# Mutations in a minibinder for ribosomal protein L30e

The target is 50S ribosomal protein L30e from a Thermoplasmatota archaeon.

Target sequence: MVDVEKAFKNMVKNGTVIFGNRQTRLTIKDGKAKLVVFSKNCPFFDDVTDLAKKHDVSMYQAKVNSVELGSICGKMYAVSMFAVIDDGGVNINQLVNQR

Starting binder sequence: MSEEELLKKLVKFLKDYLDKEDSGNYSKKDKKKFKKKFANLKKDVKAFFKENYGLDEYPGNFSDQFDDIDAQLRQIEKKLQ

All structures and effects described here come from computation, and none has been measured by experiment.

Mutant 1. The binder changes from K to L at position 8, in helix 1, where lysine has no lasting contact with the target. Predicted binding is essentially unchanged. Leucine finds no steady partner either, and the starting design is kept.

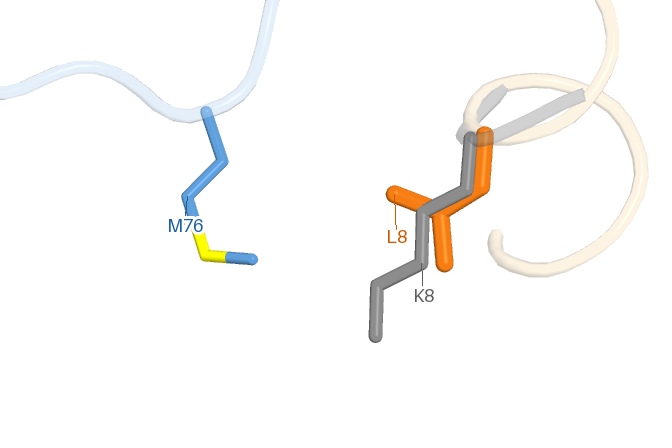
K to L at position 8 near target M76, with the old side chain in gray, the new one in orange and target residues in blue. Dashes in these pictures mark polar contacts in a single prediction; the discussion ignores those that don't recur across predictions.

Mutant 2. The mutation is D to Y at position 64, a loop residue that forms a salt bridge with target R22. Predicted binding is stronger, and this becomes the best design so far. Tyrosine lies against target F19, G20 and Y77 and hydrogen-bonds to Y77. Covering this largely aromatic patch is probably worth more than the lost ion pair.

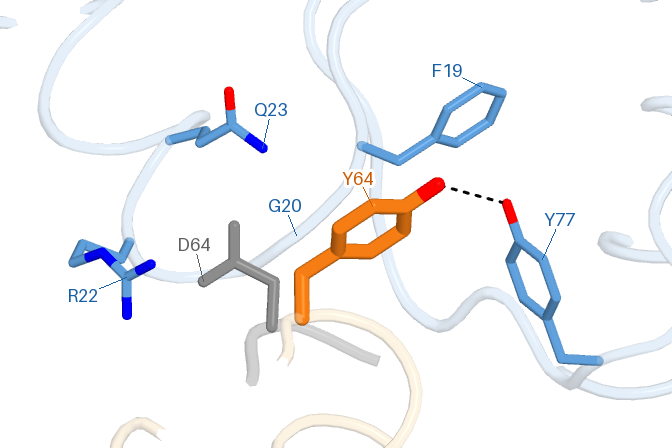
D to Y at position 64, with target F19, G20, R22 and Y77.

Mutant 3. A loop residue with no stable target contact changes from Y to F at position 26. Predicted binding stays about the same, so tyrosine remains. Phenylalanine also stays clear of the target. Elsewhere, binder D22 loses both a hydrogen bond to target N65 and a close approach to the like-charged target E68, changes that may offset each other.

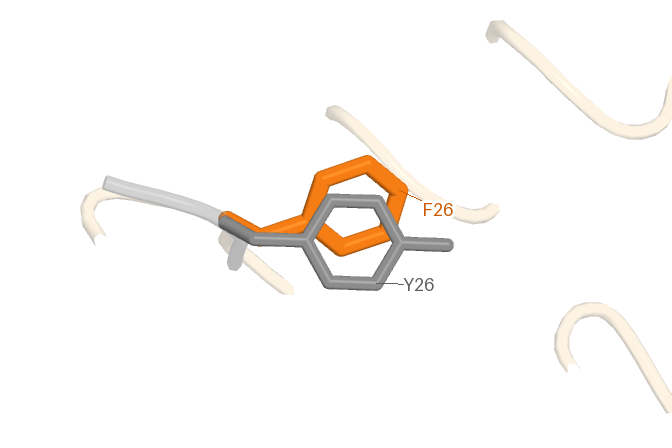
Y to F at position 26, with no target residue close enough to draw.

Mutant 4. Two mutations are combined: L to F at position 14, which rests on target V67, and A to L at position 71, in helix 3, which sits against target P43 and F44. Predicted binding is much weaker, and both are dropped. The binder has no reliable placement. Either larger side chain could crowd a close fit, but their effects cannot be separated.

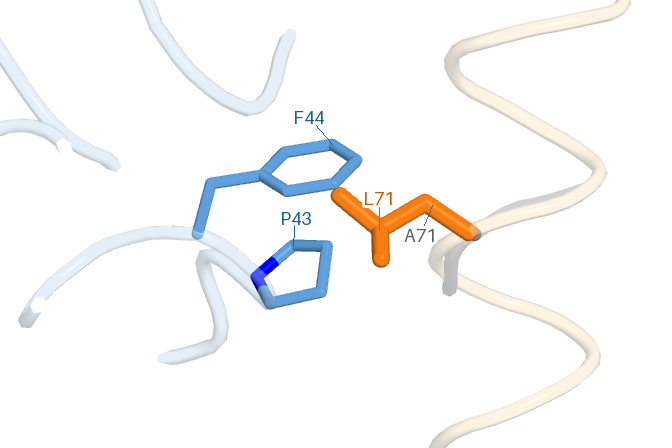
A to L at position 71, overlaid on the earlier design's pose, with target P43 and F44.

Mutant 5. Helix 1 changes from L to Y at position 18, where leucine lies against target N65. The mutant has weaker predicted binding and is set aside. Tyrosine still meets N65, but two hydrogen bonds disappear, from binder D22 to target N65 and from binder Q72 to target N41. The bulkier ring may displace its neighbors.

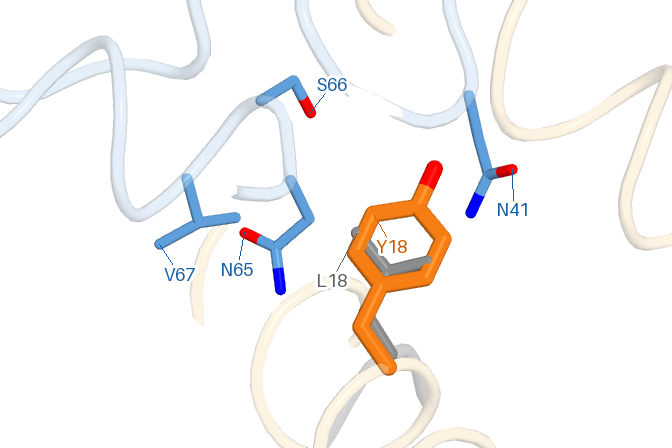
L to Y at position 18, with target N41, N65, S66 and V67.

Mutant 6. Helix 3 receives Q to P at position 65 and Q to E at position 72. The first glutamine touches target Y77, while the second hydrogen-bonds to target N41 and S66 and rests on P43. Predicted binding is much stronger, making this the best design so far, with Y64, P65 and E72.

Both new residues keep the old partners. Binder D68 now meets target F44 and trades a hydrogen bond with the target backbone at S80 for one at N21. Binder L14 loosens from target V67, and Y64 loses its hydrogen bond to target Y77. Proline may steady the start of the helix and glutamate may accept hydrogen bonds more strongly, though this mutant cannot divide the credit.

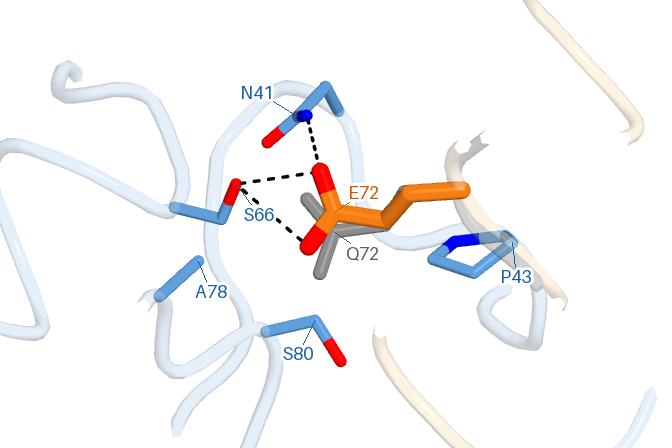
Q to E at position 72, with target N41, P43, S66 and S80.

Mutant 7. The mutation is L to M at position 14, which now only grazes target V67 and A78. Predicted binding becomes much weaker, so leucine stays. Methionine is just as marginal a contact, but binder Y64 shifts from target Y77 toward A78 and V79. Leucine may help hold the binder in the shape that presents Y64.

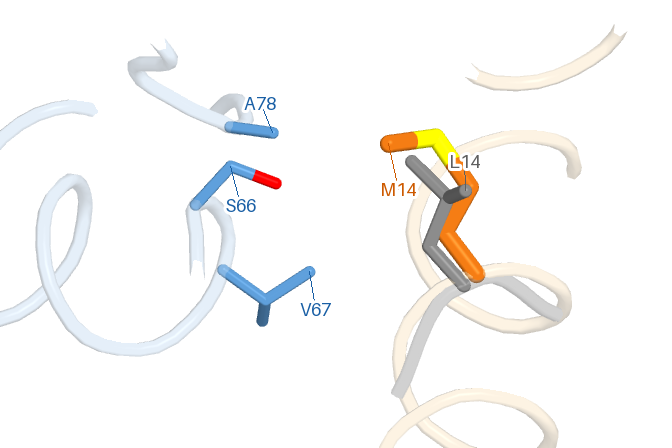
L to M at position 14, with target S66, V67 and A78.

Mutant 8. L to Y at position 18, against target N65, is paired with K to E at position 79, a helix 3 residue without a steady partner. The pair gives weaker predicted binding and is not kept. Y18 reaches target V67 as well as N65, while E79 gains no contact. The hydrogen bonds from binder positions 22 and 72 to target N65 and N41 are lost, as in mutant 5, which points to the tyrosine.

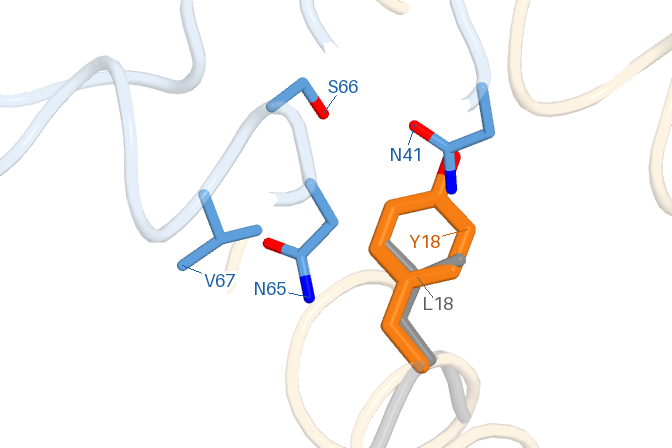
L to Y at position 18, with target N41, N65, S66 and V67.

Mutant 9. The mutations are A to K at position 39, in helix 2, and K to E at position 79. Neither original residue holds the target. Predicted binding is much weaker, and both are discarded. The new residues also lack steady contacts, so the interface offers no explanation.

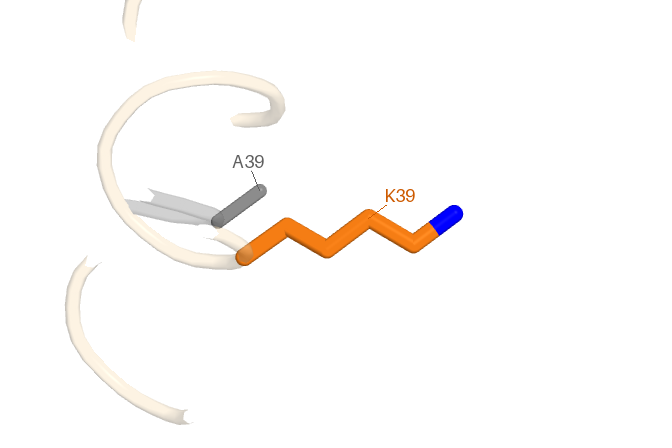
A to K at position 39, with no target residue in range.

Mutant 10. The mutation E to Q at position 72 removes the charge from the residue that meets target N41, P43 and S66. Predicted binding is weaker, and glutamate is retained. Glutamine keeps both hydrogen bonds and also touches target S80, but binder Y64 and D68 lose their packing against target Y77 and F44, respectively. This single reversal suggests that the carboxylate contributes to the gain in mutant 6.

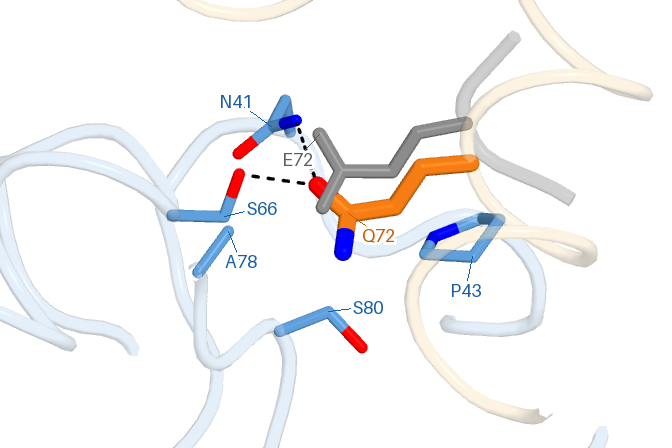
E to Q at position 72, with target N41, P43, S66 and S80.

Mutant 11. K to I at position 8 accompanies N to E at position 61, in a loop. The old residues just brush target M76 and R22, respectively. Much weaker predicted binding rules out the pair. I8 grazes target M76 and Y77, and E61 forms no salt bridge with R22. The Y64 and D68 packing is lost as in mutant 10, though which mutation is responsible is unclear.

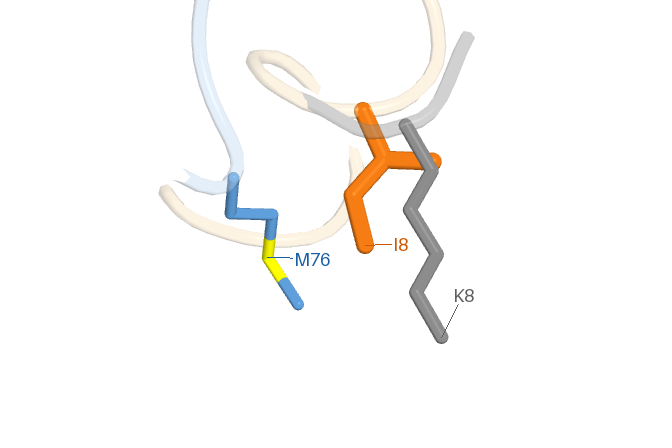
K to I at position 8, with target M76.

Mutant 12. This mutant has D to R at position 22, in helix 1, and E to A at position 72. The aspartate forms a salt bridge with target K40 and a hydrogen bond with N65, and the glutamate bonds to target N41 and S66. Predicted binding is far weaker, and neither is adopted. No dependable complex emerges. Arginine would bring positive charge toward K40, and the alanine side chain cannot hydrogen-bond, so either could be responsible.

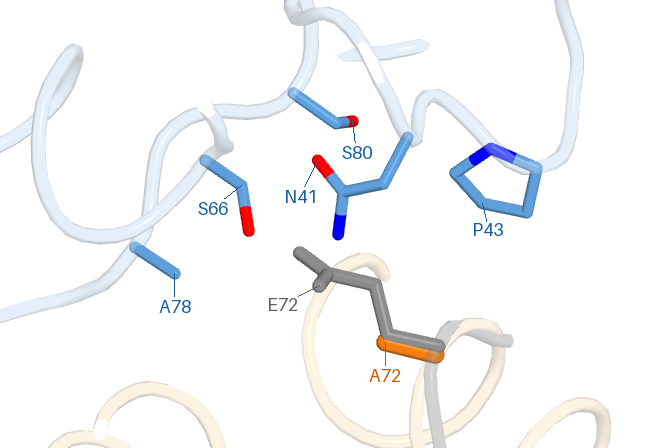
E to A at position 72, overlaid on the earlier design's pose, with target N41, P43 and S66.

Mutant 13. Helix 3 changes from R to K at position 74, which has no persistent target contact. Predicted binding turns out weaker, so arginine stays. Lysine makes no steady contact either, and binder D68 loses touch with target F44. Any effect is presumably indirect.

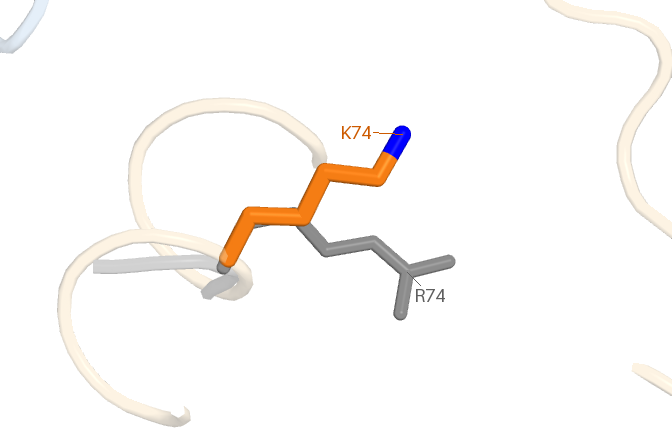
R to K at position 74, with no target residue near enough to show.

Mutant 14. D to S at position 22 is combined with D to V at position 68. The first aspartate engages target K40 and N65, and the second lies against target G20 and F44 and bonds to the backbone of N21. Predicted binding is much weaker, and both aspartates are kept. The binder's position becomes uncertain. Serine cannot form the salt bridge and valine cannot supply the side-chain hydrogen bond, but neither loss is tested alone.

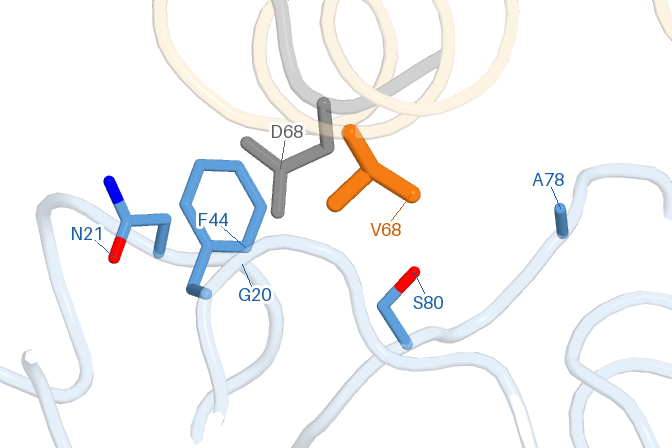
D to V at position 68, with target G20, N21 and F44.

Mutant 15. The mutations are Y to H at position 64, which covers target F19, G20 and Y77, and E to Q at position 72, which bonds to target N41 and S66. Together they make predicted binding much weaker and are rejected. Histidine keeps tyrosine's partners and adds a hydrogen bond to Y77, while Q72 loses the bond to N41. The decline exceeds that of Q72 alone, suggesting that the smaller, more polar ring suits this patch less well.

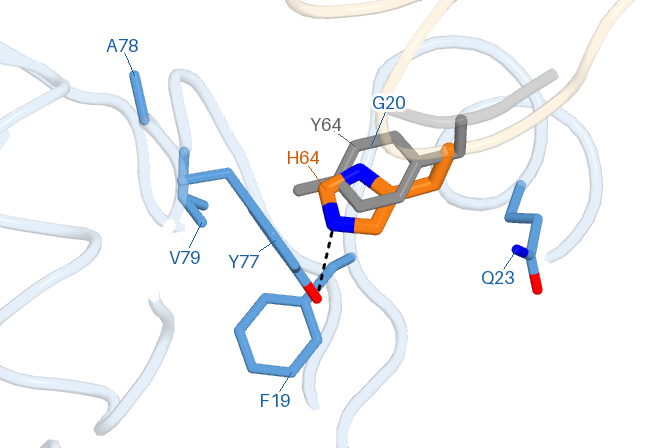
Y to H at position 64, with target F19, G20 and Y77.

Mutant 16. A single mutation, E to M at position 72, replaces the hydrogen-bond partner of target N41 and S66. The result is much weaker predicted binding, and glutamate stays. Methionine lies against target P43 and S66 but makes neither hydrogen bond. Filling the space is apparently not enough at this polar site.

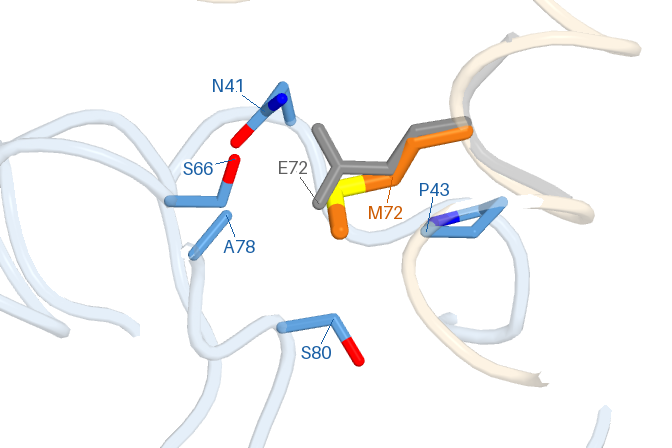
E to M at position 72, with target N41, P43 and S66.

Mutant 17. The mutation is P to Y at position 65, where proline rests on target Y77. Predicted binding is far weaker, so proline is retained. The new tyrosine still touches Y77, but binder Y64 leaves target F19, G20 and Y77 for R22 and Q23. Added bulk or lost backbone rigidity may dislodge this neighboring ring.

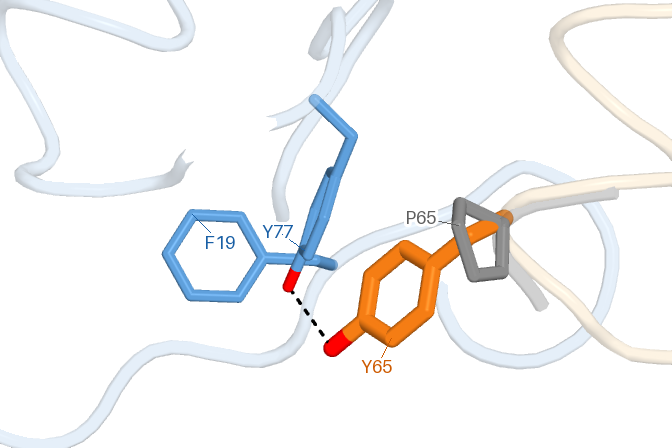
P to Y at position 65, with target F19 and Y77.

Mutant 18. K to I at position 8, at the fringe of target M76, is joined by A to K at position 71, against target P43 and F44. Predicted binding is much weaker, and the pair is dropped. As in mutant 4, no convincing binding arrangement is found. Both mutants enlarge residue 71, which suggests limited room there, although each carries a second mutation.

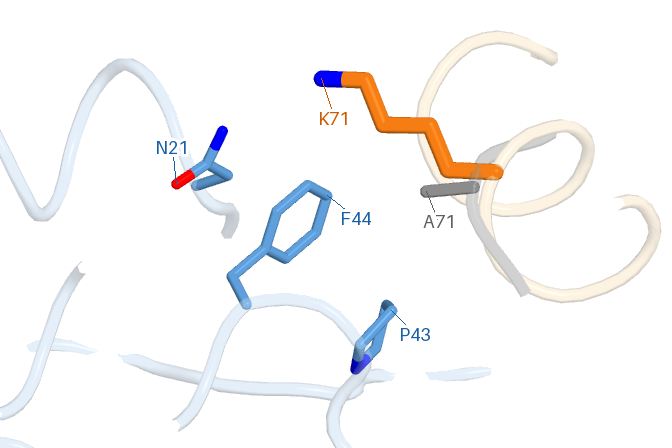
A to K at position 71, overlaid on the earlier design's pose, with target N21, P43 and F44.

Mutant 19. L to G at position 18 removes the side chain that lies against target N65. Predicted binding becomes much weaker, and leucine is kept. Glycine hardly reaches N65, and the hydrogen bonds from binder D22 to target N65 and from binder E72 to target N41 are lost. Glycine may also loosen the helix. Since tyrosine costs the same bonds, the site seems to need an intermediate size.

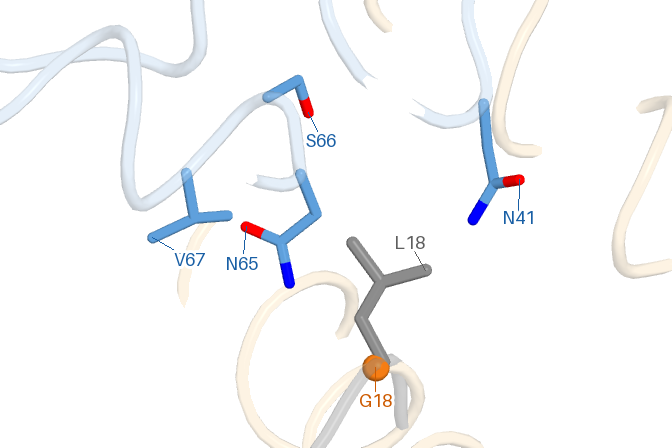
L to G at position 18, with target N41, N65, S66 and V67.

The best design overall is mutant 6, which carries D to Y at position 64, Q to P at position 65 and Q to E at position 72. Its interface is modelled with confidence, and its predicted binding is much stronger than that of the starting design.

Final binder sequence: MSEEELLKKLVKFLKDYLDKEDSGNYSKKDKKKFKKKFANLKKDVKAFFKENYGLDEYPGNFSYPFDDIDAELRQIEKKLQ

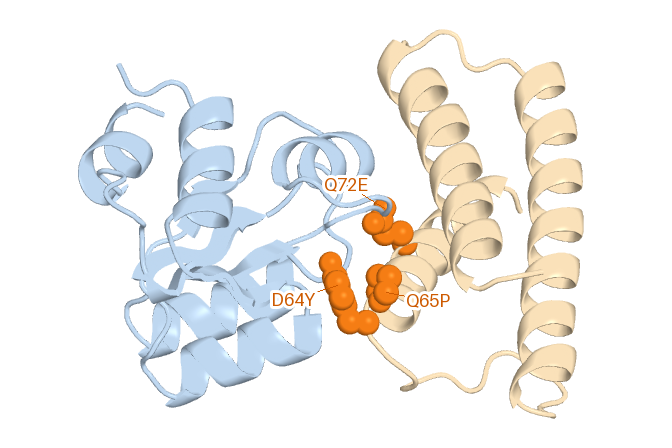
The final complex, with the target in pale blue, the binder in pale orange and side chains that differ from the start as orange spheres.

For this target, the predictions favor a tyrosine at binder position 64 over target F19, G20 and Y77, with a compact proline beside it at 65. At position 72 they favor glutamate, bonded to target N41 and S66, over glutamine and especially methionine. Leucine is preferred at 18, against target N65, and at 14, despite its slight contact. Binder V11, K15 and Q75 complete the interface on target Y77, V67 and P43, respectively, but are untested.

Evidence from paired mutations also supports keeping aspartate at binder position 22 for target K40 and N65, aspartate at 68 for the backbone of target N21, and a small residue at 71 against target P43 and F44. The predictions argue against added bulk at 18, 65 and probably 71, glycine at 18, and removal of the interface carboxylates at 22, 68 and 72. Even positions without steady target contacts, such as 74, cannot be assumed free to change.